The binder covers a mostly helical surface of small, acid-soluble spore protein I from Bacillaceae, where hydrophobic side chains lie among polar and charged ones. The binder is a nanobody, with binding loops CDR1, CDR2 and CDR3.

Target sequence: MNFNLRQAVLNNVTGSSQQQLEQTIVDAIQRNEEKMLPGLGVLFEVFWQHAEEQEKQHMLQTLETGLKQ

Starting binder: EVQLVESGGRLVRTGGSLRLSCAASGYTYSFVLMGWFRQAPGKEREVVAAINLNGSNKWYADSVKGRFTISRDNAKNTVYLQMNSLKPEDTAVYYCARLSALLLPGDGVDSVLEWGQGTQVTVSS

Co-folded model of the target and the binder:
């Protein structure tokens, strides 16, 4: 099986509960390494593809606020 | 507090078989991506195998493909490494590890979030 990062991350997280997904995200943020960022992007892509419009809007508002620092 | 405890390492003859276990404690749920590593004398620690949460995806280093099998029992929060057709070059301290699910299993030690204490496997001629 050929792995690229998108497919590898999806394979790794298949079947994760919300609690396990939270741990995965928090682990990556706390490790604070550049190589974790593409994997977080894969999770964000899944969120964007499945979220309802209100969920996307709330996320964008949070991002906009955080980026104003 | 999370702890990973390996067991099962011992002396075996070339061609023999051995099963390693890794029990995780301190959590109420199974970790997403788990792996086995090994460190032979004088060498750097290397990834041997990895397994995702439900066991649907397993990764193996080329040097052990066909001889080693990783598995897990999530009810016991335990990961296993079945080692068959053992060779003297498999002699090493074997470590269980919790891996970041956001990296490739082949990224080796860079993917490790937590290490176990290790168990010695010695394969005699």
């Amino acid at each position: 099986m050929n792995f690229n990062l998108r497919q590898a991350v999806l394979n790794n997280v298949t079947g994760s509960s919300q609690q396990q997904l939270e741990q995965t995200i928090v682990d990556a943020i706390q490790r604070n390494e550049e190589k974790m960022l593409p994997g977080l992007g894969v999770l964000f892509e899944v969120f964007w593809q499945h979220a309802e419009e209100q969920e996307k809007q709330h996320m964008l508002q949070t991002l906009e606020t955080g980026l104003k620092q | 507090e999370v702890q990973l405890v390996e067991s099962g390492g011992r002396l075996v003859r070339t061609g023999g078989s051995l099963r390693l276990s890794c029990a995780a404690s301190g959590y109420t749920y199974s970790f997403v991506l788990m792996g086995w590593f090994r460190q032979a004398p004088g060498k750097e620690r290397e990834v041997v195998a990895a397994i995702n949460l439900n066991g649907s995806n397993k990764w193996y280093a080329d040097s052990v493909k066909g001889r080693f099998t990783i598995s897990r029992d999530n009810a016991k929060n335990t990961v296993y490494l079945q080692m068959n057709s053992l060779k003297p070059e498999d002699t090493a301290v074997y470590y269980c590890a919790r891996l970041s699910a956001l990296l490739l299993p082949g990224d080796g030690v860079d993917s490790v979030l937590e290490w176990g204490q290790g168990t010695q496997v010695t394969v005699s001629s």

All structures here are computer models, and all binding effects are predicted from them rather than measured. Numbering runs sequentially along each chain, not by an antibody scheme, and residues are the binder's unless marked as the target's. Each round mutates the baseline, the best design so far, which changes only when a variant outranks it.

## Round 1: L33I and N54D

Problem: L33 in CDR1 rests against target N12, and N54 in CDR2 grazes target T14. Do L33I and N54D give a better, worse or equivalent binder?

Solution: A worse one, by prediction. I33 still meets target N12, but D54 has no stable partner, and N52, N57 and L104 lose packing against target N12, N11 and L5, respectively. The pair may shift how the loops sit.

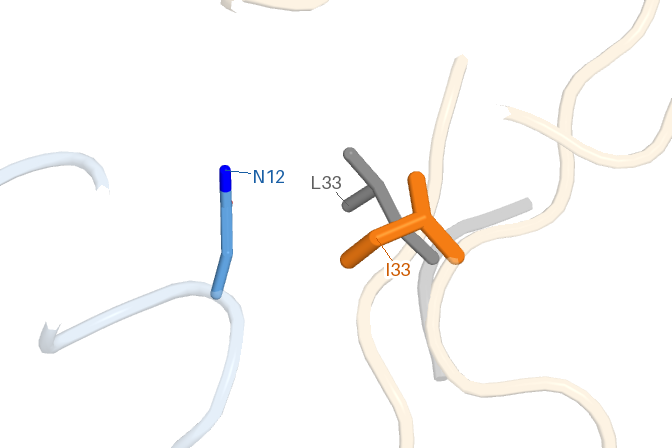
L33I beside target N12, with the old side chain gray, the new one orange and the target's residues blue. Here and below, any dashes link polar atoms that lie close in one sampled model; the text goes by what most predictions agree on, which may be fewer bonds.

## Round 2: S56R and D110S

Problem: S56 in CDR2 has no lasting contact, while D110 in CDR3 makes a backbone hydrogen bond to target R31 and a salt bridge with target K35. Do S56R and D110S compromise binding?

Solution: No, predicted binding matches the baseline. R56 stays unengaged, S110 hydrogen-bonds to target K35, and L53 and L113 pick up target G15 and R31. These contacts may offset the lost salt bridge.

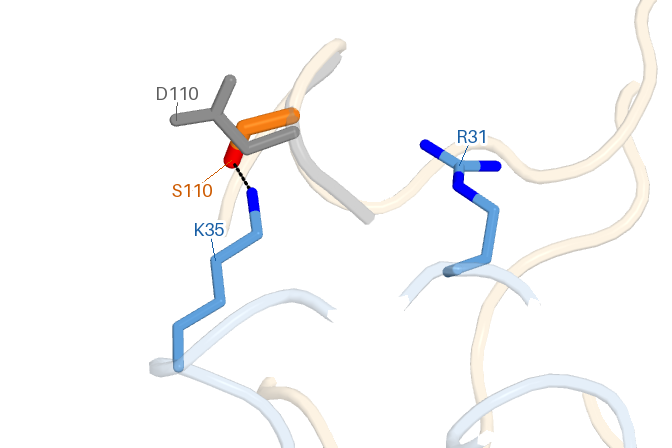
D110S with target R31 and K35.

## Round 3: Y29F and V32P

Problem: In CDR1, Y29 lies against target Q19, Q20 and Q23, hydrogen-bonding to the last, and V32 meets target Q20. Y29F and V32P: keep or toss?

Solution: Either, as modelled binding is about the same, so the baseline stays. F29 retains the packing without the hydrogen bond, and P32 only brushes the target. The tyrosine hydroxyl appears dispensable.

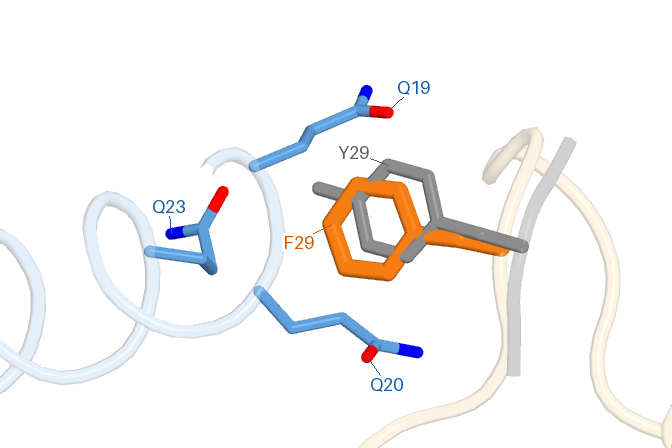
Y29F with target Q19, Q20 and Q23.

## Round 4: L102H and S111M

Problem: In CDR3, L102 nestles among target T24, G39, L40 and L43, and S111 grazes target R31. Would the binder bind better or worse after L102H and S111M?

Solution: Far worse, the prediction says. The variant cannot be placed reliably, so its contacts are unknown. A polar ring plausibly suits leucine's largely hydrophobic site poorly, though S111M may contribute.

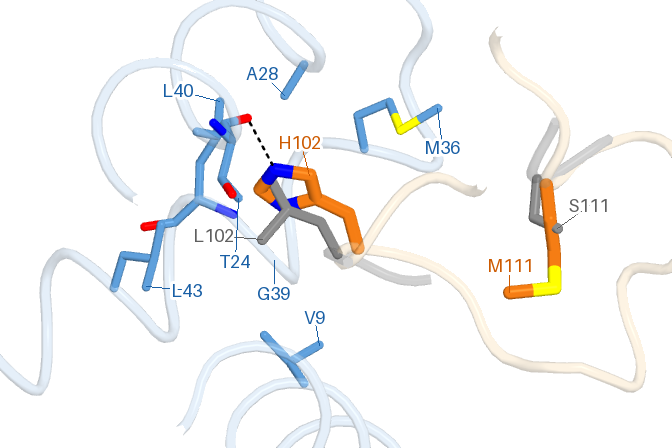
L102H and S111M with target residues including T24, G39, L40 and L43.

## Round 5: A101P and L104P

Problem: In CDR3, the A101 backbone hydrogen-bonds to target N12, and L104 touches target L5. Would A101P and L104P leave the binder binding any differently?

Solution: Yes, it is predicted to bind more strongly, and both mutations enter the baseline. P101 keeps the bond and adds packing against target V13 and T24, while P104 reaches target L5 and A8. Prolines restrict the backbone, so the pair may steady the loop while adding nonpolar contact.

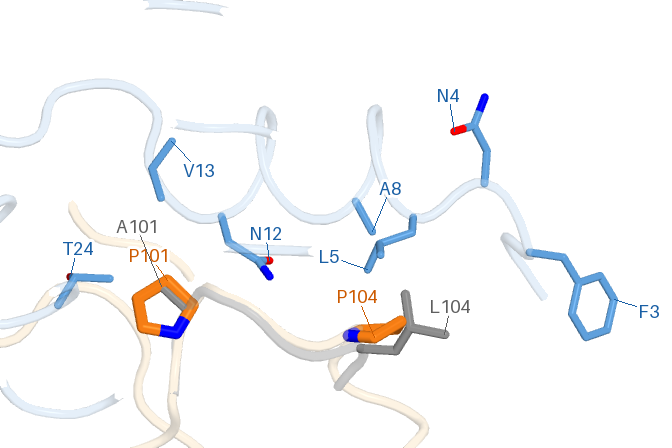
A101P and L104P with target residues including L5, A8, N12, V13 and T24.

## Round 6: Y29F and P101V

Problem: Y29 contacts target Q19, Q20 and Q23, and P101 contacts target N12, V13 and T24. How do Y29F and P101V rate: better, worse or equivalent?

Solution: Far worse in predicted binding. V101 keeps proline's partners, but F29 comes off the target, S30 and V32 lose target Q20, and R98 loses its salt bridge with target D27. Since Y29F is tolerated in round 3, a loop rearranged by valine is a plausible cause, though not an isolated one.

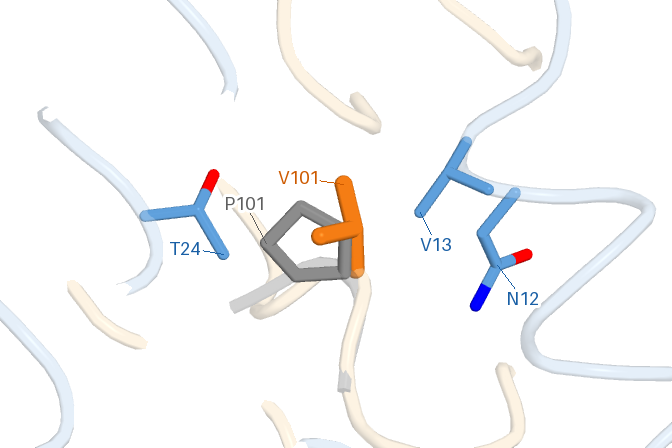
P101V with target N12, V13 and T24.

## Round 7: Y29F and S30G

Problem: Y29 sits by target Q19, Q20 and Q23, and its CDR1 neighbor S30 makes a backbone hydrogen bond to target Q20. Do Y29F and S30G weaken binding?

Solution: No, the computed result is level with the baseline. F29 touches only target Q19, while G30 preserves the bond, presumably because it needs no side chain.

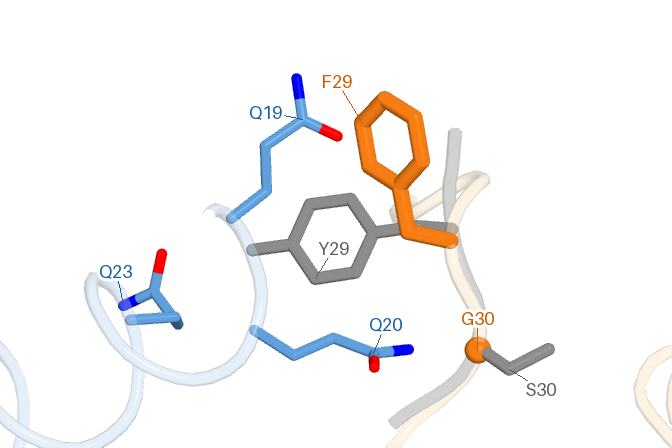
Y29F and S30G with target Q19, Q20 and Q23.

## Round 8: N52S and K58I

Problem: In CDR2, N52 hydrogen-bonds to the backbone of target N11 and leans on target N12, while K58 has no regular partner. Are N52S and K58I worth keeping?

Solution: Predicted binding is similar either way, so neither is carried forward. The shorter S52 only skims target N11 and N12, and I58 stays clear, suggesting that the asparagine's contacts add little.

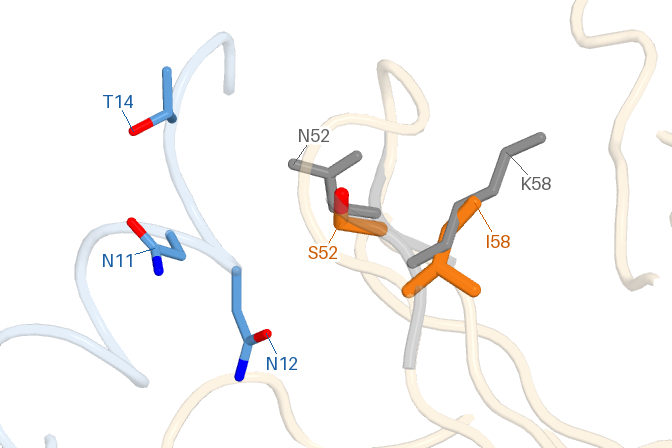
N52S and K58I with target N11, N12 and T14.

## Round 9: R98Q and L102K

Problem: R98 in CDR3 pairs with the charge of target D27, and L102 sits against target T24, G39, L40 and L43. Is binding better or worse after R98Q and L102K?

Solution: It is expected to be much worse, and no trustworthy arrangement of the complex emerges. Glutamine cannot form a salt bridge, and lysine brings a charge to a hydrophobic site, so either could be responsible.

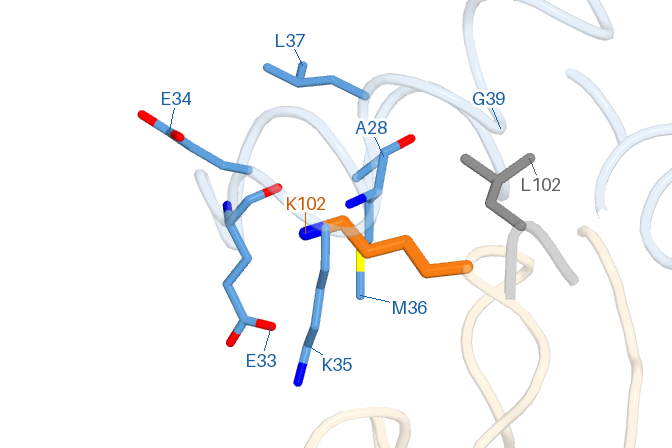
L102K laid onto the baseline's pose, with target residues including A28, K35, M36 and G39.

## Round 10: L33Y and D110F

Problem: L33 touches target N12, and D110 holds target K35 through packing, a backbone hydrogen bond and a salt bridge. Would L33Y and D110F change binding?

Solution: Yes, it is modelled as far weaker. Y33 still meets target N12, but F110 hardly reaches target K35, and L103 loses its hold on target N12 and M36. Despite a few new contacts elsewhere, one or both bulky rings may displace CDR3.

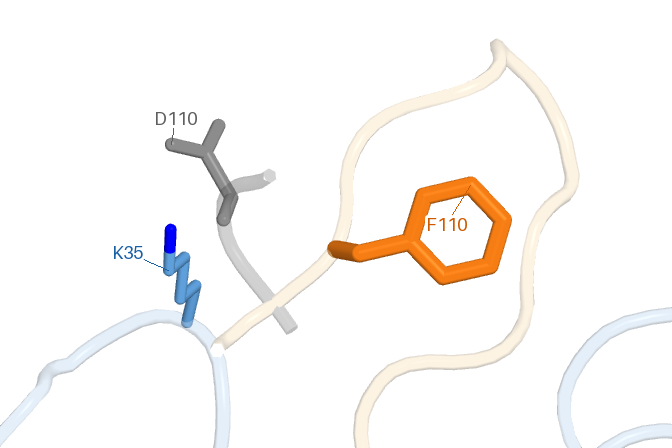
D110F with target K35.

## Round 11: S100D and D110N

Problem: In CDR3, S100 rests on target M36, and D110 forms a salt bridge with target K35. Do S100D and D110N make a better, worse or equivalent binder?

Solution: A worse binder is predicted. D100 gains a salt bridge with target R31, but N110 retains only the backbone bond to target K35, and Y29, V112 and L113 each lose a contact. The new charge pair apparently fails to repay those losses.

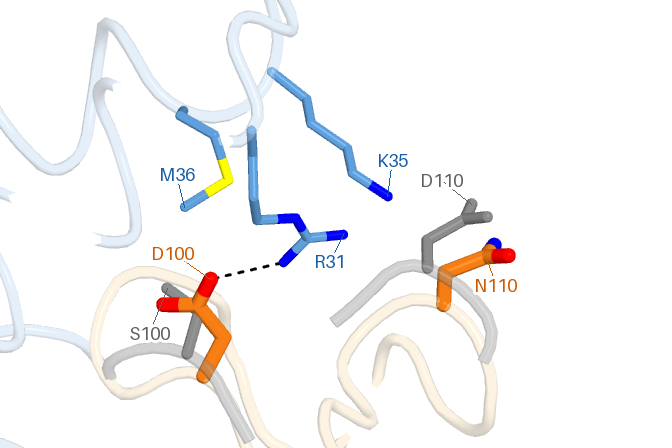
D110N and S100D with target R31, K35 and M36.

## Round 12: Y29A and L103W

Problem: Y29 contacts target Q19, Q20 and Q23. L103 in CDR3 lies against target K35 and M36, with a backbone bond to target N12. Do Y29A and L103W compromise binding?

Solution: No, it is predicted to match the baseline. A29 still touches target Q19 and Q20, and W103 keeps the backbone bond while meeting target L5 and K35. Both positions seem tolerant of size changes, although opposing effects could cancel.

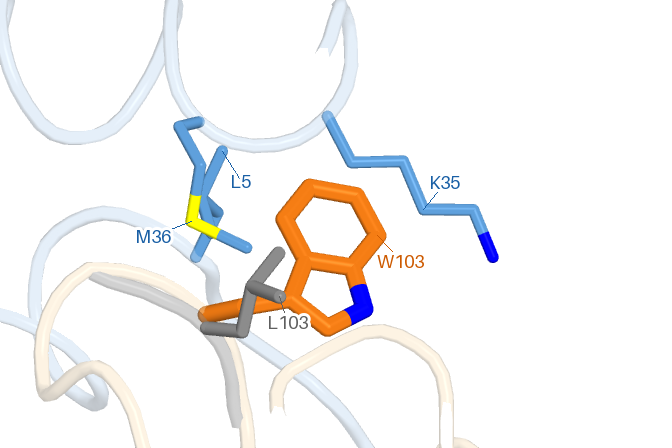
L103W with target L5, K35 and M36.

## Round 13: P101S and D110W

Problem: P101 engages target N12, V13 and T24, and D110 engages target K35. P101S and D110W: keep or toss?

Solution: Toss, since predicted binding falls sharply. The binder's placement is too uncertain to read contacts from. Serine may loosen the loop and tryptophan may crowd it, in line with rounds 6 and 10.

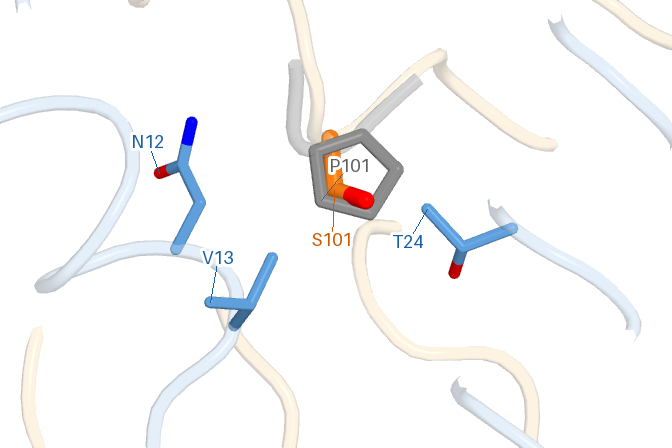
P101S with target N12, V13 and T24.

## Round 14: L102N and D110R

Problem: L102 occupies the patch around target G39, L40 and L43, and D110 pairs with target K35. Would the binder do better or worse with L102N and D110R?

Solution: Far worse, according to the model. N102 hydrogen-bonds to the backbone of target T24 and L40 but no longer reaches target L43, and R110 puts a positive charge beside target K35. Lost hydrophobic packing and charge repulsion are both likely costs.

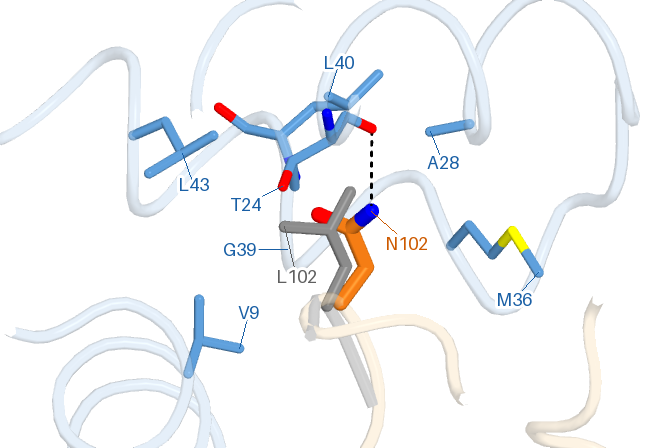
L102N with target residues including T24, M36, G39, L40 and L43.

## Round 15: G106S and L113W

Problem: In CDR3, G106 has no persistent contact, and L113 leans on target D27 and R31. Would G106S and L113W make any difference to binding?

Solution: Yes, predicted binding is stronger, and both join the baseline. S106 stays unengaged, while W113 spreads across target T24, D27, A28, R31 and M36. E114 gains a salt bridge with target R31 as D110 loses its own with target K35. The broad ring may help by burying more surface, though serine's effect is not separated out.

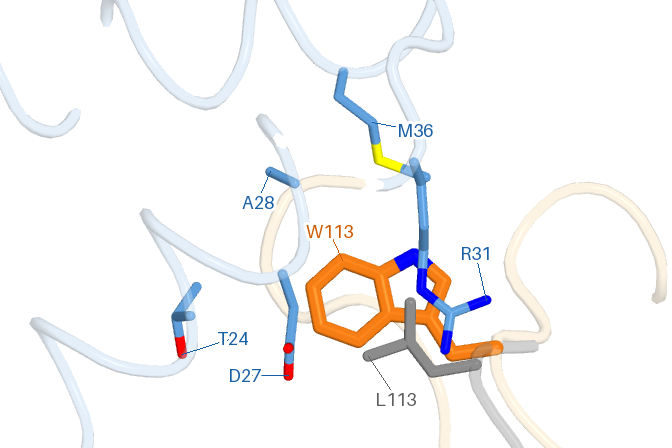
L113W with target T24, D27, A28, R31 and M36.

## Round 16: L102T and W113L

Problem: L102 now touches target T24, M36, G39, L40 and L43, and W113 covers target T24, D27, A28, R31 and M36. Is a binder with L102T and W113L better, worse or equivalent?

Solution: Worse, as computed. T102 loses target T24 and L43, and L113 retreats to target D27 and R31. D110 regains its salt bridge, but the reduced packing probably outweighs that.

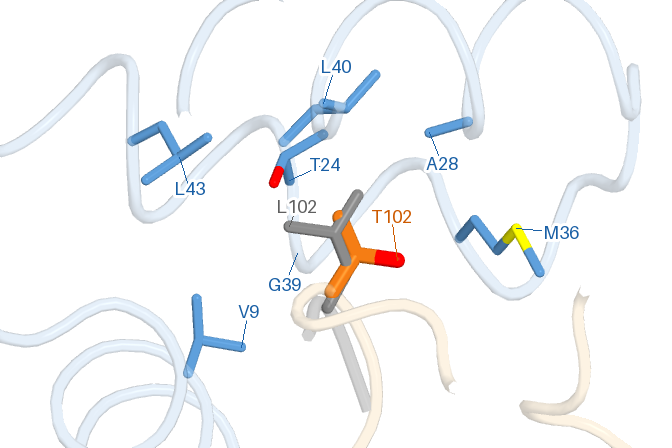
L102T with target residues including T24, M36, G39, L40 and L43.

## Round 17: N54H and L103R

Problem: N54 lightly touches target T14 and G15, and L103 contacts target N12, K35 and M36. Do N54H and L103R compromise binding?

Solution: No, they are a predicted improvement, and both are carried forward. H54 settles against target G15 and hydrogen-bonds to its backbone. R103 keeps leucine's contacts and adds a bond to the backbone of target K35, while D110 recovers its salt bridge. Both new side chains can combine packing with hydrogen bonding, which may explain the gain.

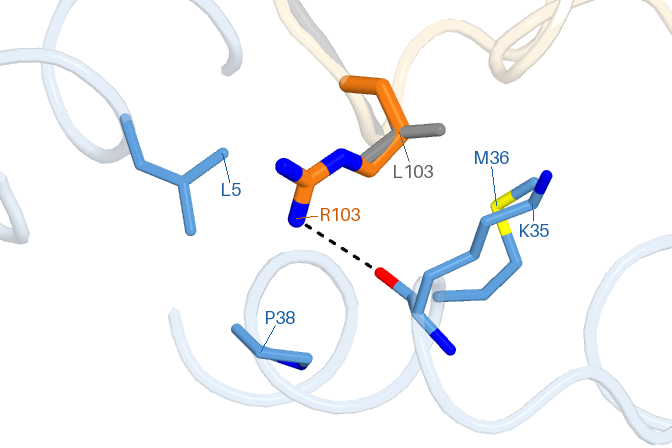
L103R with target L5, K35, M36 and P38.

## Round 18: L102G and D110N

Problem: L102 lies among target T24, M36, G39, L40 and L43, and D110 again pairs with target K35. Should L102G and D110N be kept or tossed?

Solution: Tossed, as expected binding is far weaker. G102 makes only glancing contact, N110 lacks the salt bridge, and P104 lifts off target L5 and A8. Removing the leucine side chain probably leaves a gap, though D110N may share the blame.

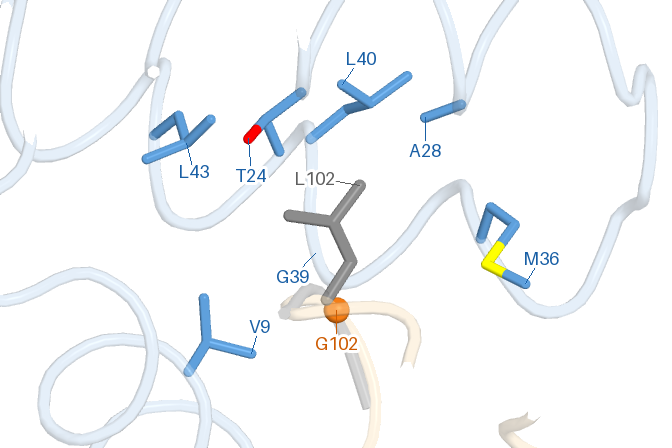
L102G with target residues including V9, T24, G39, L40 and L43.

## What the predictions favor

The best design comes from round 17 and is predicted to bind far better than the start. It carries N54H, A101P, L103R, L104P, G106S and L113W.

Final binder: EVQLVESGGRLVRTGGSLRLSCAASGYTYSFVLMGWFRQAPGKEREVVAAINLHGSNKWYADSVKGRFTISRDNAKNTVYLQMNSLKPEDTAVYYCARLSPLRPPSDGVDSVWEWGQGTQVTVSS

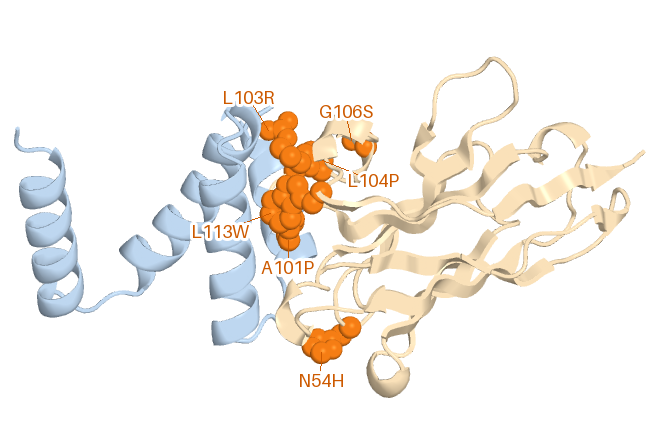
The final complex, with the target pale blue, the binder pale orange and side chains that differ from the start as orange spheres.

CDR3 carries most of the modelled interface. Because mutations come in pairs, preferences at single positions are inferences. The predictions favor leucine at 102, against the hydrophobic patch around target M36, G39, L40 and L43, flanked by prolines at 101 and 104. They also favor a broad aromatic side chain at 113, and side chains at 54 and 103 that both pack and bond to the target's backbone, as histidine and arginine do. The best design retains backbone bonds from 101 and 103 to target N12, and pairs R98, D110 and E114 with target D27, K35 and R31.

Positions 29, 30 and 52 appear tolerant, and serine can stand in at 110. The predictions argue against polar, charged or tiny residues at 102, against replacing proline at 101 with valine or serine, and against bulky or positive side chains at 110. Both variants that replace L33 also fare worse, so leucine is the safer choice there.